The target was the HTH-type transcriptional regulator AdhR from Veillonella.

Target sequence: MKIGEFSKLVGLSISTLRYYEDQGFLHIERQNGIRNYHAEDIGFVQFIKRLKDMGMPLANIKRYADLRYAGGHTVRERMRLLQDHYQFIENGIKQLEGYKNNLEDKLELYEKVIGKESRE

Starting minibinder sequence: DSKLEKKIRKLFDKLAKAVIKKDIKKALKIVKKLKKIYEKDPKKEQSELIFKGIQAILKLLQKVGDEEDEGWQKVITALAKLFEAVDASQN

Predicted structure:
């Protein structure tokens, strides 16, 4: 399928798809000089979008893509890249939970202030 | 078999195009063909996620009403998951 149809299917702009190819995240077949996307490109492009959305550094996304296009023998190294980023996210969740608890403590204090005003 | 693999890849491409065009009749025909192929696959363990994805799309297509955007969004989401399983099985 051509880039216009592919863009609609995956929900990504044409400029984003060109950017992903320029960055080396995607290796897209040319047929008669025109980009020709296949069904397997759908699955991979959406995974690349998720990696970008979850804050994976662009250099690591490119390395993941290089390994994926090199073949199935690279699965363990690709898993290691994902495991490293999983740990980064896990640490971020712990930090955000700490910030949430700090706000809950402050909000609880303000609820007591409002409750005193209501009691007279 | 290379010939069967090429046939399956063409069917997946045609399915994606039919879903883009919201062609329910063509999408159903292609999904049913894919279902028959994967029901006979001797490597069922390797293709189990693919077969489950095919079944999910079939059920969703049978429930899609005309011009129901929510129903087509569910089909597109299921299609994306199917192709992720296909990508993982080949790479």
């Amino acid at each position: 399928m051509k880039i216009g149809e592919f863009s609609k299917l995956v929900g990504l702009s044409i400029s984003t798809l060109r950017y992903y190819e320029d960055q080396g995240f995607l290796h897209i077949e040319r047929q008669n000089g025109i980009r020709n996307y296949h069904a397997e490109d759908i699955g991979f492009v959406q995974f690349i979008k998720r990696l970008k959305d979850m804050g994976m550094p662009l250099a690591n996304i490119k390395r993941y893509a290089d390994l994926r296009y090199a073949g199935g023998h690279t699965v363990r190294e690709r898993m290691r890249l994902l495991q490293d980023h999983y740990q980064f996210i896990e640490n971020g969740i712990k930090q955000l939970e700490g910030y949430k608890n700090n706000l809950e403590d402050k909000l609880e204090l303000y609820e007591k202030v409002i409750g005193k005003e209501s009691r007279e | 078999d290379s010939k069967l693999e090429k046939k399956i890849r063409k069917l997946f491409d045609k399915l994606a195009k039919a879903v883009i065009k919201k062609d329910i009749k063509k999408a159903l025909k292609i999904v049913k063909k894919l279902k028959k192929i994967y029901e006979k696959d001797p490597k069922k363990e390797q293709s189990e996620l693919i077969f489950k994805g095919i079944q999910a799309i079939l059920k969703l297509l049978q429930k899609v009403g005309d011009e129901e955007d929510e129903g087509w969004q569910k089909v597109i989401t299921a299609l994306a998951k199917l192709f992720e399983a296909v990508d993982a099985s080949q790479n």

All complexes were modeled, and the binding outcomes drawn from them were predictions rather than measurements.

The first variant of the binder was A16R/F83Y/N91D. A16 had grazed target M1, L9 and I42, F83 had rested on target A39 and I42, and N91 had made a backbone hydrogen bond to target R78. The variant was predicted to bind far less strongly than the starting design, which remained the template, the best design so far. No reliable pose emerged. Larger side chains may have crowded the target around I42, but no single change could be blamed.

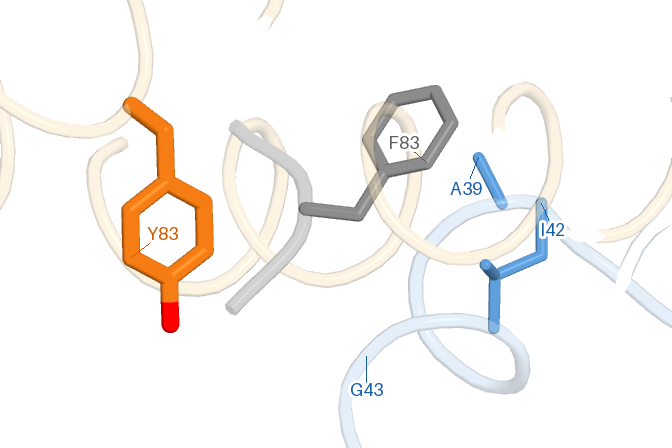
F83Y overlaid on the template's pose near target A39, I42 and G43, with the old side chain gray, the new one orange and target residues blue. The close-ups each come from a single predicted structure, whose polar contacts are dashed; the text goes by what most predictions agree on, which may be fewer bonds.

R9Y/I20L/E84N replaced R9, salt-bridged to target E40; I20, lying against target M1, E5 and L9; and E84, which touched target G43 and paired with R50. Together, the changes loosened predicted binding. The binder's placement became uncertain, perhaps because two charge pairs were removed.

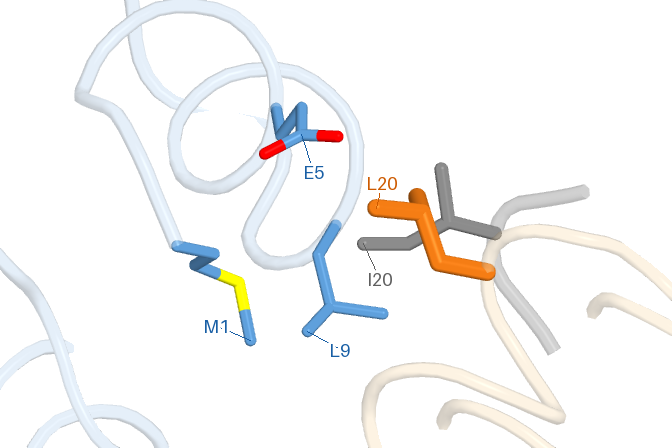
I20L beside target M1, E5 and L9.

N91W changed the binder's final loop residue, whose backbone bonded to target R78. The computed effect on complex formation was negligible. W91 kept that bond and leaned on target R68 and Y69, while binder K17 lost contact with target M1. The change was not kept.

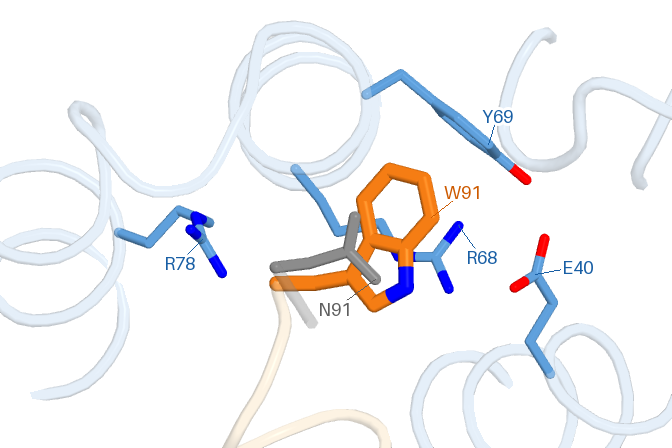
N91W among target E40, R68, Y69 and R78.

In D13V/L79I/D87S, D13 had hydrogen-bonded to target H38 and the backbone of A39, L79 had brushed target L9, and D87 had formed a salt bridge with target R68. In the model, the variant seemed to bind far less strongly than the template. It found no dependable pose, plausibly because both contacting helices lost a polar anchor.

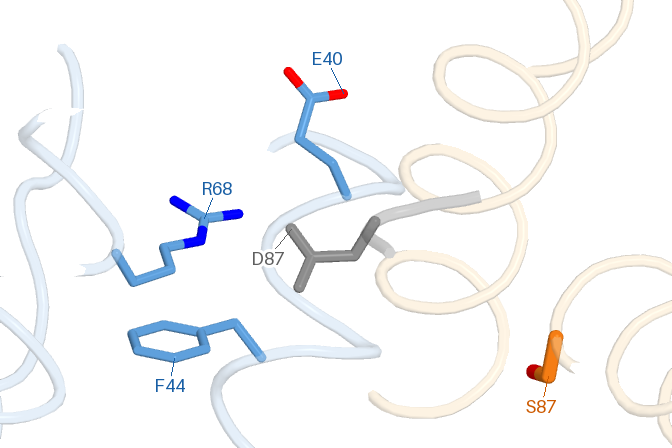
D87S overlaid on the template's pose near target E40, F44 and R68.

D13T/I20K/F83L altered the residues facing target H38 and A39 (D13), target M1, E5 and L9 (I20), and target A39 and I42 (F83). Built into the template, these changes greatly loosened predicted binding. The complex was poorly defined, and a charge placed beside the nonpolar target L9 was only one possible cause.

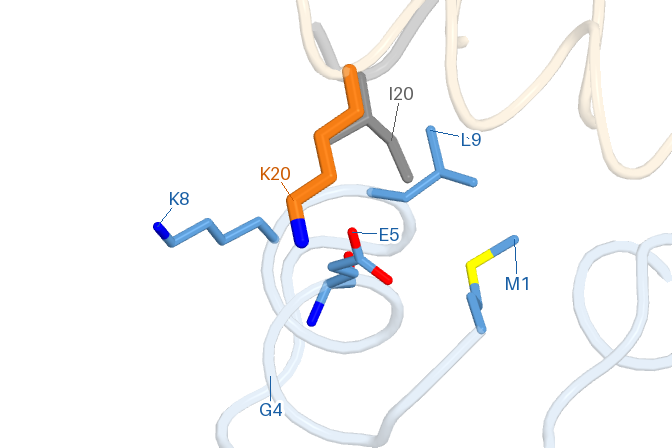
I20K overlaid on the template's pose near target M1, G4, E5, K8 and L9.

D87I exchanged only the helix 4 aspartate that paired with target R68. The predicted consequence was a loss of binding. The binder could not be placed with confidence, probably because isoleucine offered the arginine no countercharge.

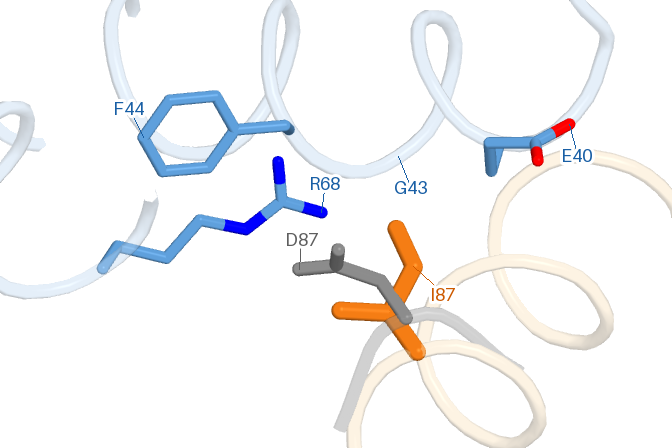
D87I beside target E40, G43, F44 and R68.

L79V shortened a helix 4 residue in slight contact with target L9. The variant was expected to bind about as strongly as the template, so L79 stayed. V79 had no consistent partner, binder E84 gained packing against target R50, and binder K17 left target M1. The marginal leucine contact apparently mattered little at this stage.

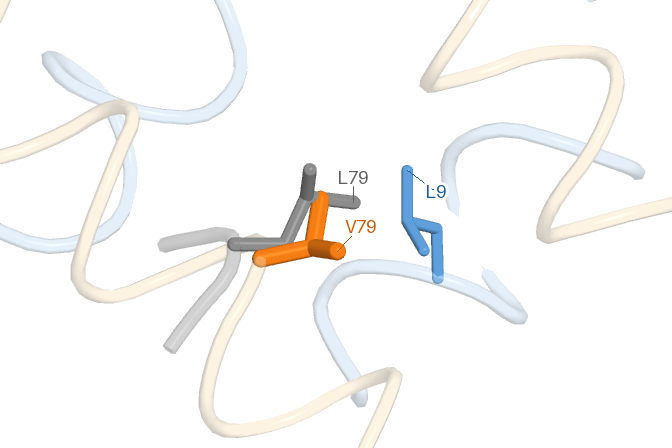
L79V near target L9.

D13K/A16D/E84L changed D13, bonded to target H38 and A39; A16, at the edge of target M1, L9 and I42; and E84, against target G43 and R50. The combination sharply weakened predicted binding and gave no trustworthy pose. Lost carboxylate interactions and a new charge near nonpolar residues could each have contributed.

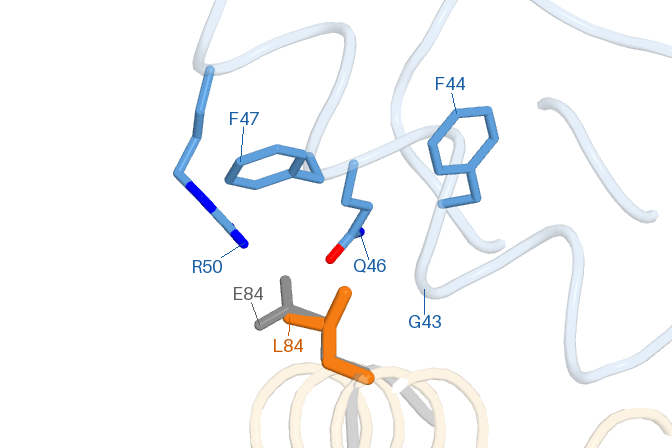
E84L overlaid on the template's pose near target G43, F44, Q46, F47 and R50.

I20T/L79H/E84I put polar side chains at two positions bordering target L9, and a nonpolar one in place of the partner of target R50. The computed result was weaker binding. No clear pose formed, and any of the three reversals of polarity might have been responsible.

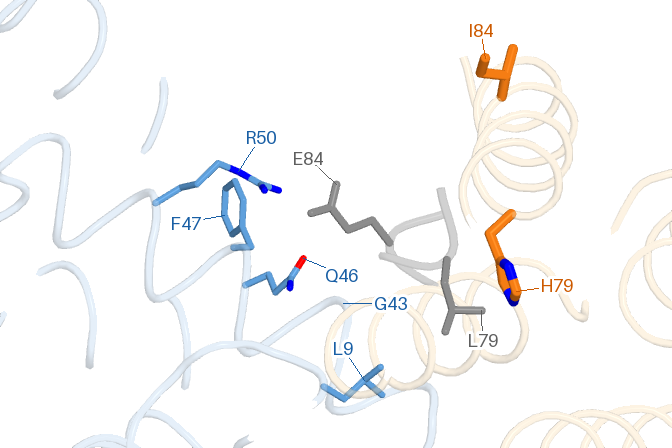
E84I and L79H overlaid on the template's pose near target L9, G43, Q46, F47 and R50.

D87Q substituted a neutral amide for the acid paired with target R68. This variant was predicted to bind less strongly than the template, and its pose was unreliable. Taken with D87I, it suggested that the site needed a negative charge and that polarity alone was insufficient.

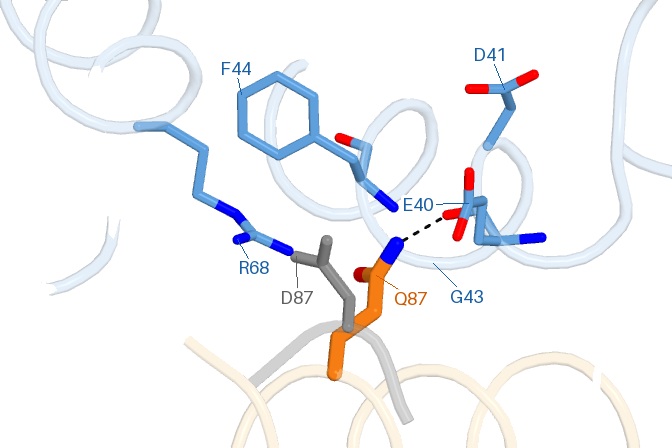
D87Q among target E40, D41, G43, F44 and R68.

Q90W enlarged a residue at the end of helix 4 that had no lasting target contact. Introduced into the template, it tightened predicted binding and was carried forward. W90 only skimmed target E40. The ring may have covered the rim of the interface, but so light a contact did not fully explain the gain.

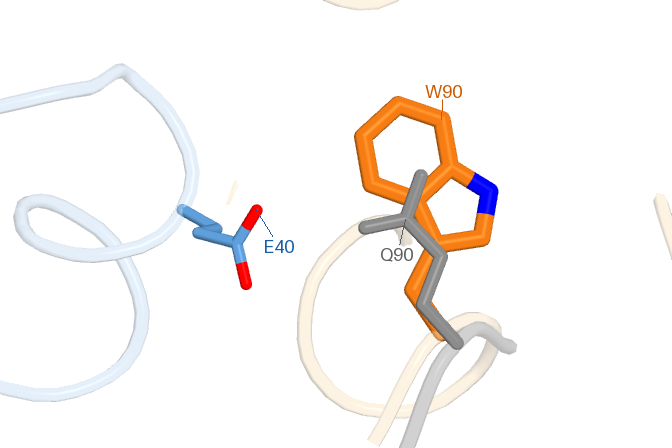
Q90W near target E40.

A80Q lengthened a helix 4 alanine that had touched target Q46 in the starting design but had no steady partner in the current template. The predicted consequence was a gain in binding, and the variant became the template. Q80 hydrogen-bonded to the backbone of target L9 and lay against Q46, so its reach and its amide probably both helped. Binder I20 shifted from target M1 and E5 to K8, while binder E84 and D87 gained contacts with target Q46 and G43, respectively.

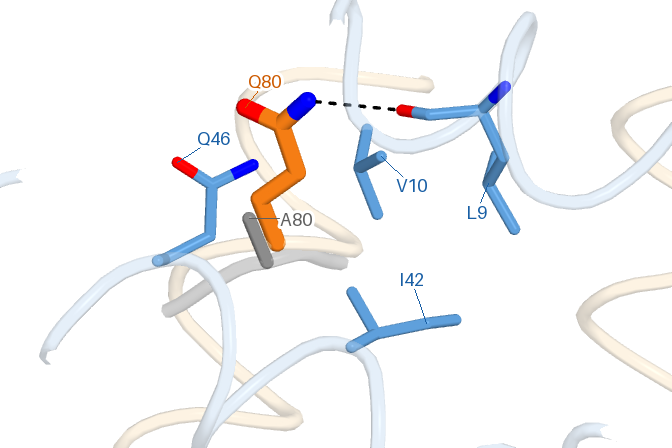
A80Q among target L9, V10, I42 and Q46.

F83M replaced the helix 4 ring seated on target A39 and I42. In the model, the variant seemed to bind far less strongly than the template. No convincing pose remained, suggesting that flexible methionine could not stand in for the ring in this background.

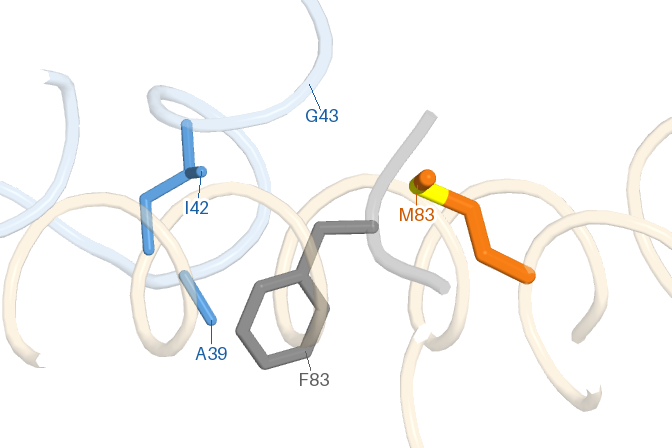
F83M overlaid on the template's pose near target A39, I42 and G43.

D87E added one methylene to the acid that touched target G43 and F44 and paired with R68. The change tightened predicted binding and was kept. E87 had the same partners, while binder R9 gained packing against target E40 and binder E84 lost its packing against target G43 and Q46. The longer acid may have reached the arginine more comfortably, though the contacts did not establish this.

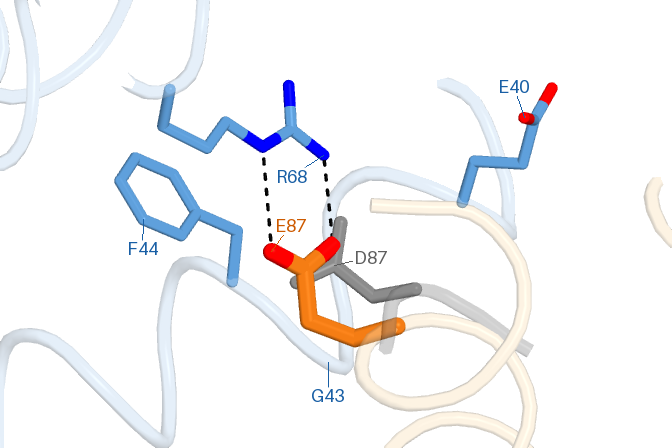
D87E beside target E40, G43, F44 and R68.

I20V/F83M/N91H changed I20, then against target K8 and L9; F83, on target A39 and I42; and N91, which touched target R68 and bonded to R78. The computed effect on complex formation was a gain, and all three changes entered the template. V20 contacted target E5, K8 and L9, M83 took over the ring's contacts, and H91 added hydrogen bonds to target E40 and R68. Binder K17, L79 and E84 also settled against target E5, I42 and Q46, respectively, while binder R9 lost its packing against target E40. Since F83M alone had fared so poorly, one or both companions probably compensated for it or helped it fit.

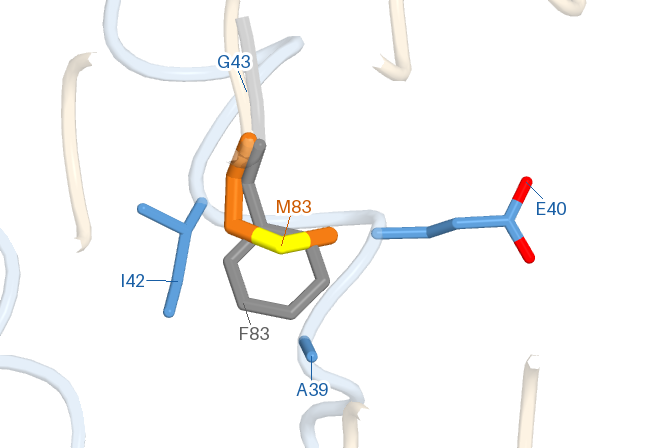
F83M among target A39, E40, I42 and G43.

H91Y replaced the histidine bonded to target E40, R68 and, through its backbone, R78. The variant was predicted to bind far less strongly than the template. Its pose was uncertain, perhaps because the longer tyrosine could not reproduce the hydrogen bonds of the compact imidazole.

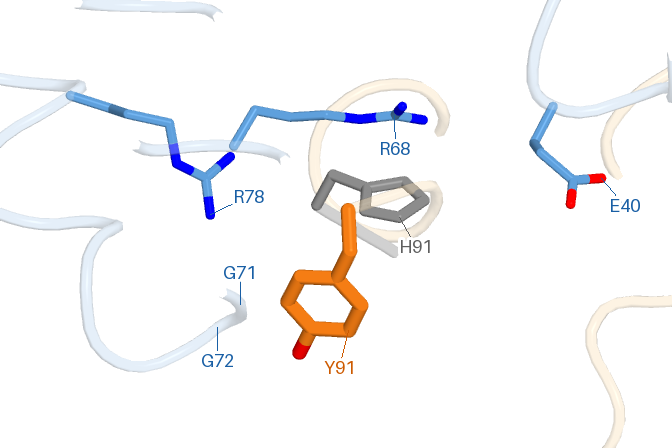
H91Y among target E40, R68, G71, G72 and R78.

M83L put a branched side chain where methionine had lain on target A39 and I42. Made in the template, it greatly loosened predicted binding and left no reliable pose. Both residues are nonpolar, so shape seemed to matter here.

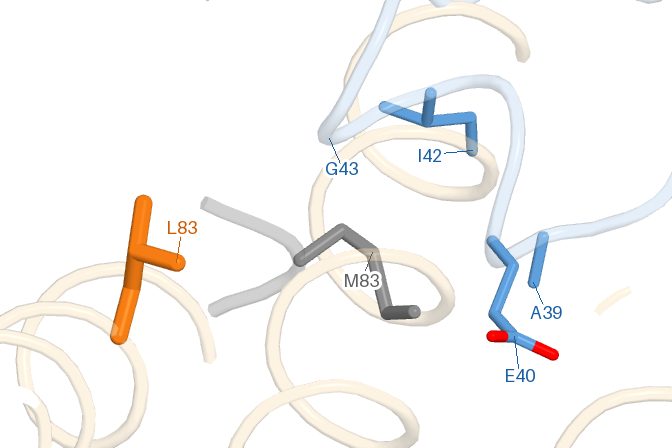
M83L overlaid on the template's pose near target A39, E40, I42 and G43.

I76F enlarged a helix 4 residue resting on target L9. It made no clear difference to predicted binding and was not adopted. F76 also reached target K8, and binder Q80 met target V10, but binder K17 and V20 lost packing against target E5 and K8, respectively. These shifts may have canceled out.

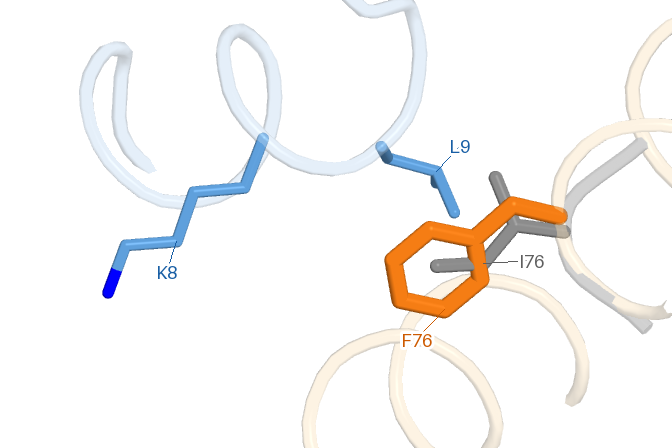
I76F beside target K8 and L9.

L79Y replaced a leucine that by then contacted target L9 and I42. The variant was expected to bind far less strongly than the template. Y79 kept both contacts and binder V19 reached target L9, but binder K17 lost its packing and salt bridge with target E5, and binder V20 left target K8. The bulky ring probably displaced helix 1.

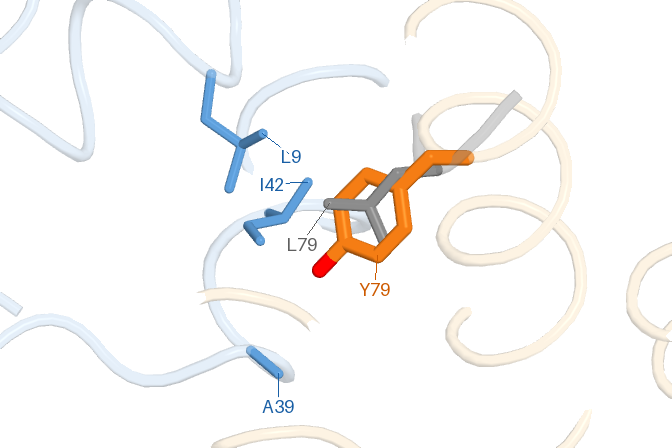
L79Y among target L9, A39 and I42.

The best design was the last template, I20V/A80Q/F83M/D87E/Q90W/N91H, which had a confidently modeled interface and was predicted to bind far more strongly than the starting design.

Final sequence: DSKLEKKIRKLFDKLAKAVVKKDIKKALKIVKKLKKIYEKDPKKEQSELIFKGIQAILKLLQKVGDEEDEGWQKVITALQKLMEAVEASWH

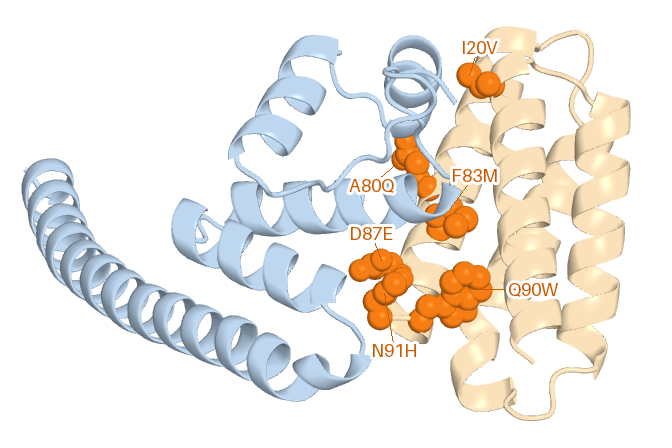
The final complex, with the target pale blue, the binder pale orange and side chains that differ from the start as orange spheres.

Overall, the predictions favored a binder whose helices 1 and 4 covered target L9, A39 and I42 with moderately sized nonpolar side chains: V20, I76, L79 and M83. Position 76 also tolerated phenylalanine. Position 83 was sensitive to shape, and methionine improved on the phenylalanine design only alongside V20 and H91. Around this patch, the models favored Q80 for a hydrogen bond to the target backbone, W90 beside target E40, H91 between target E40 and R68, and an acid at 87, preferably glutamate, facing target R68.

The best model also paired binder R9 with target E40, D13 with target H38 and A39, K17 and K21 with target E5, and E84 with target R50, although none of these was tested alone. The predictions argued against a neutral residue at 87, leucine at 83, and tyrosine at 79 or 91.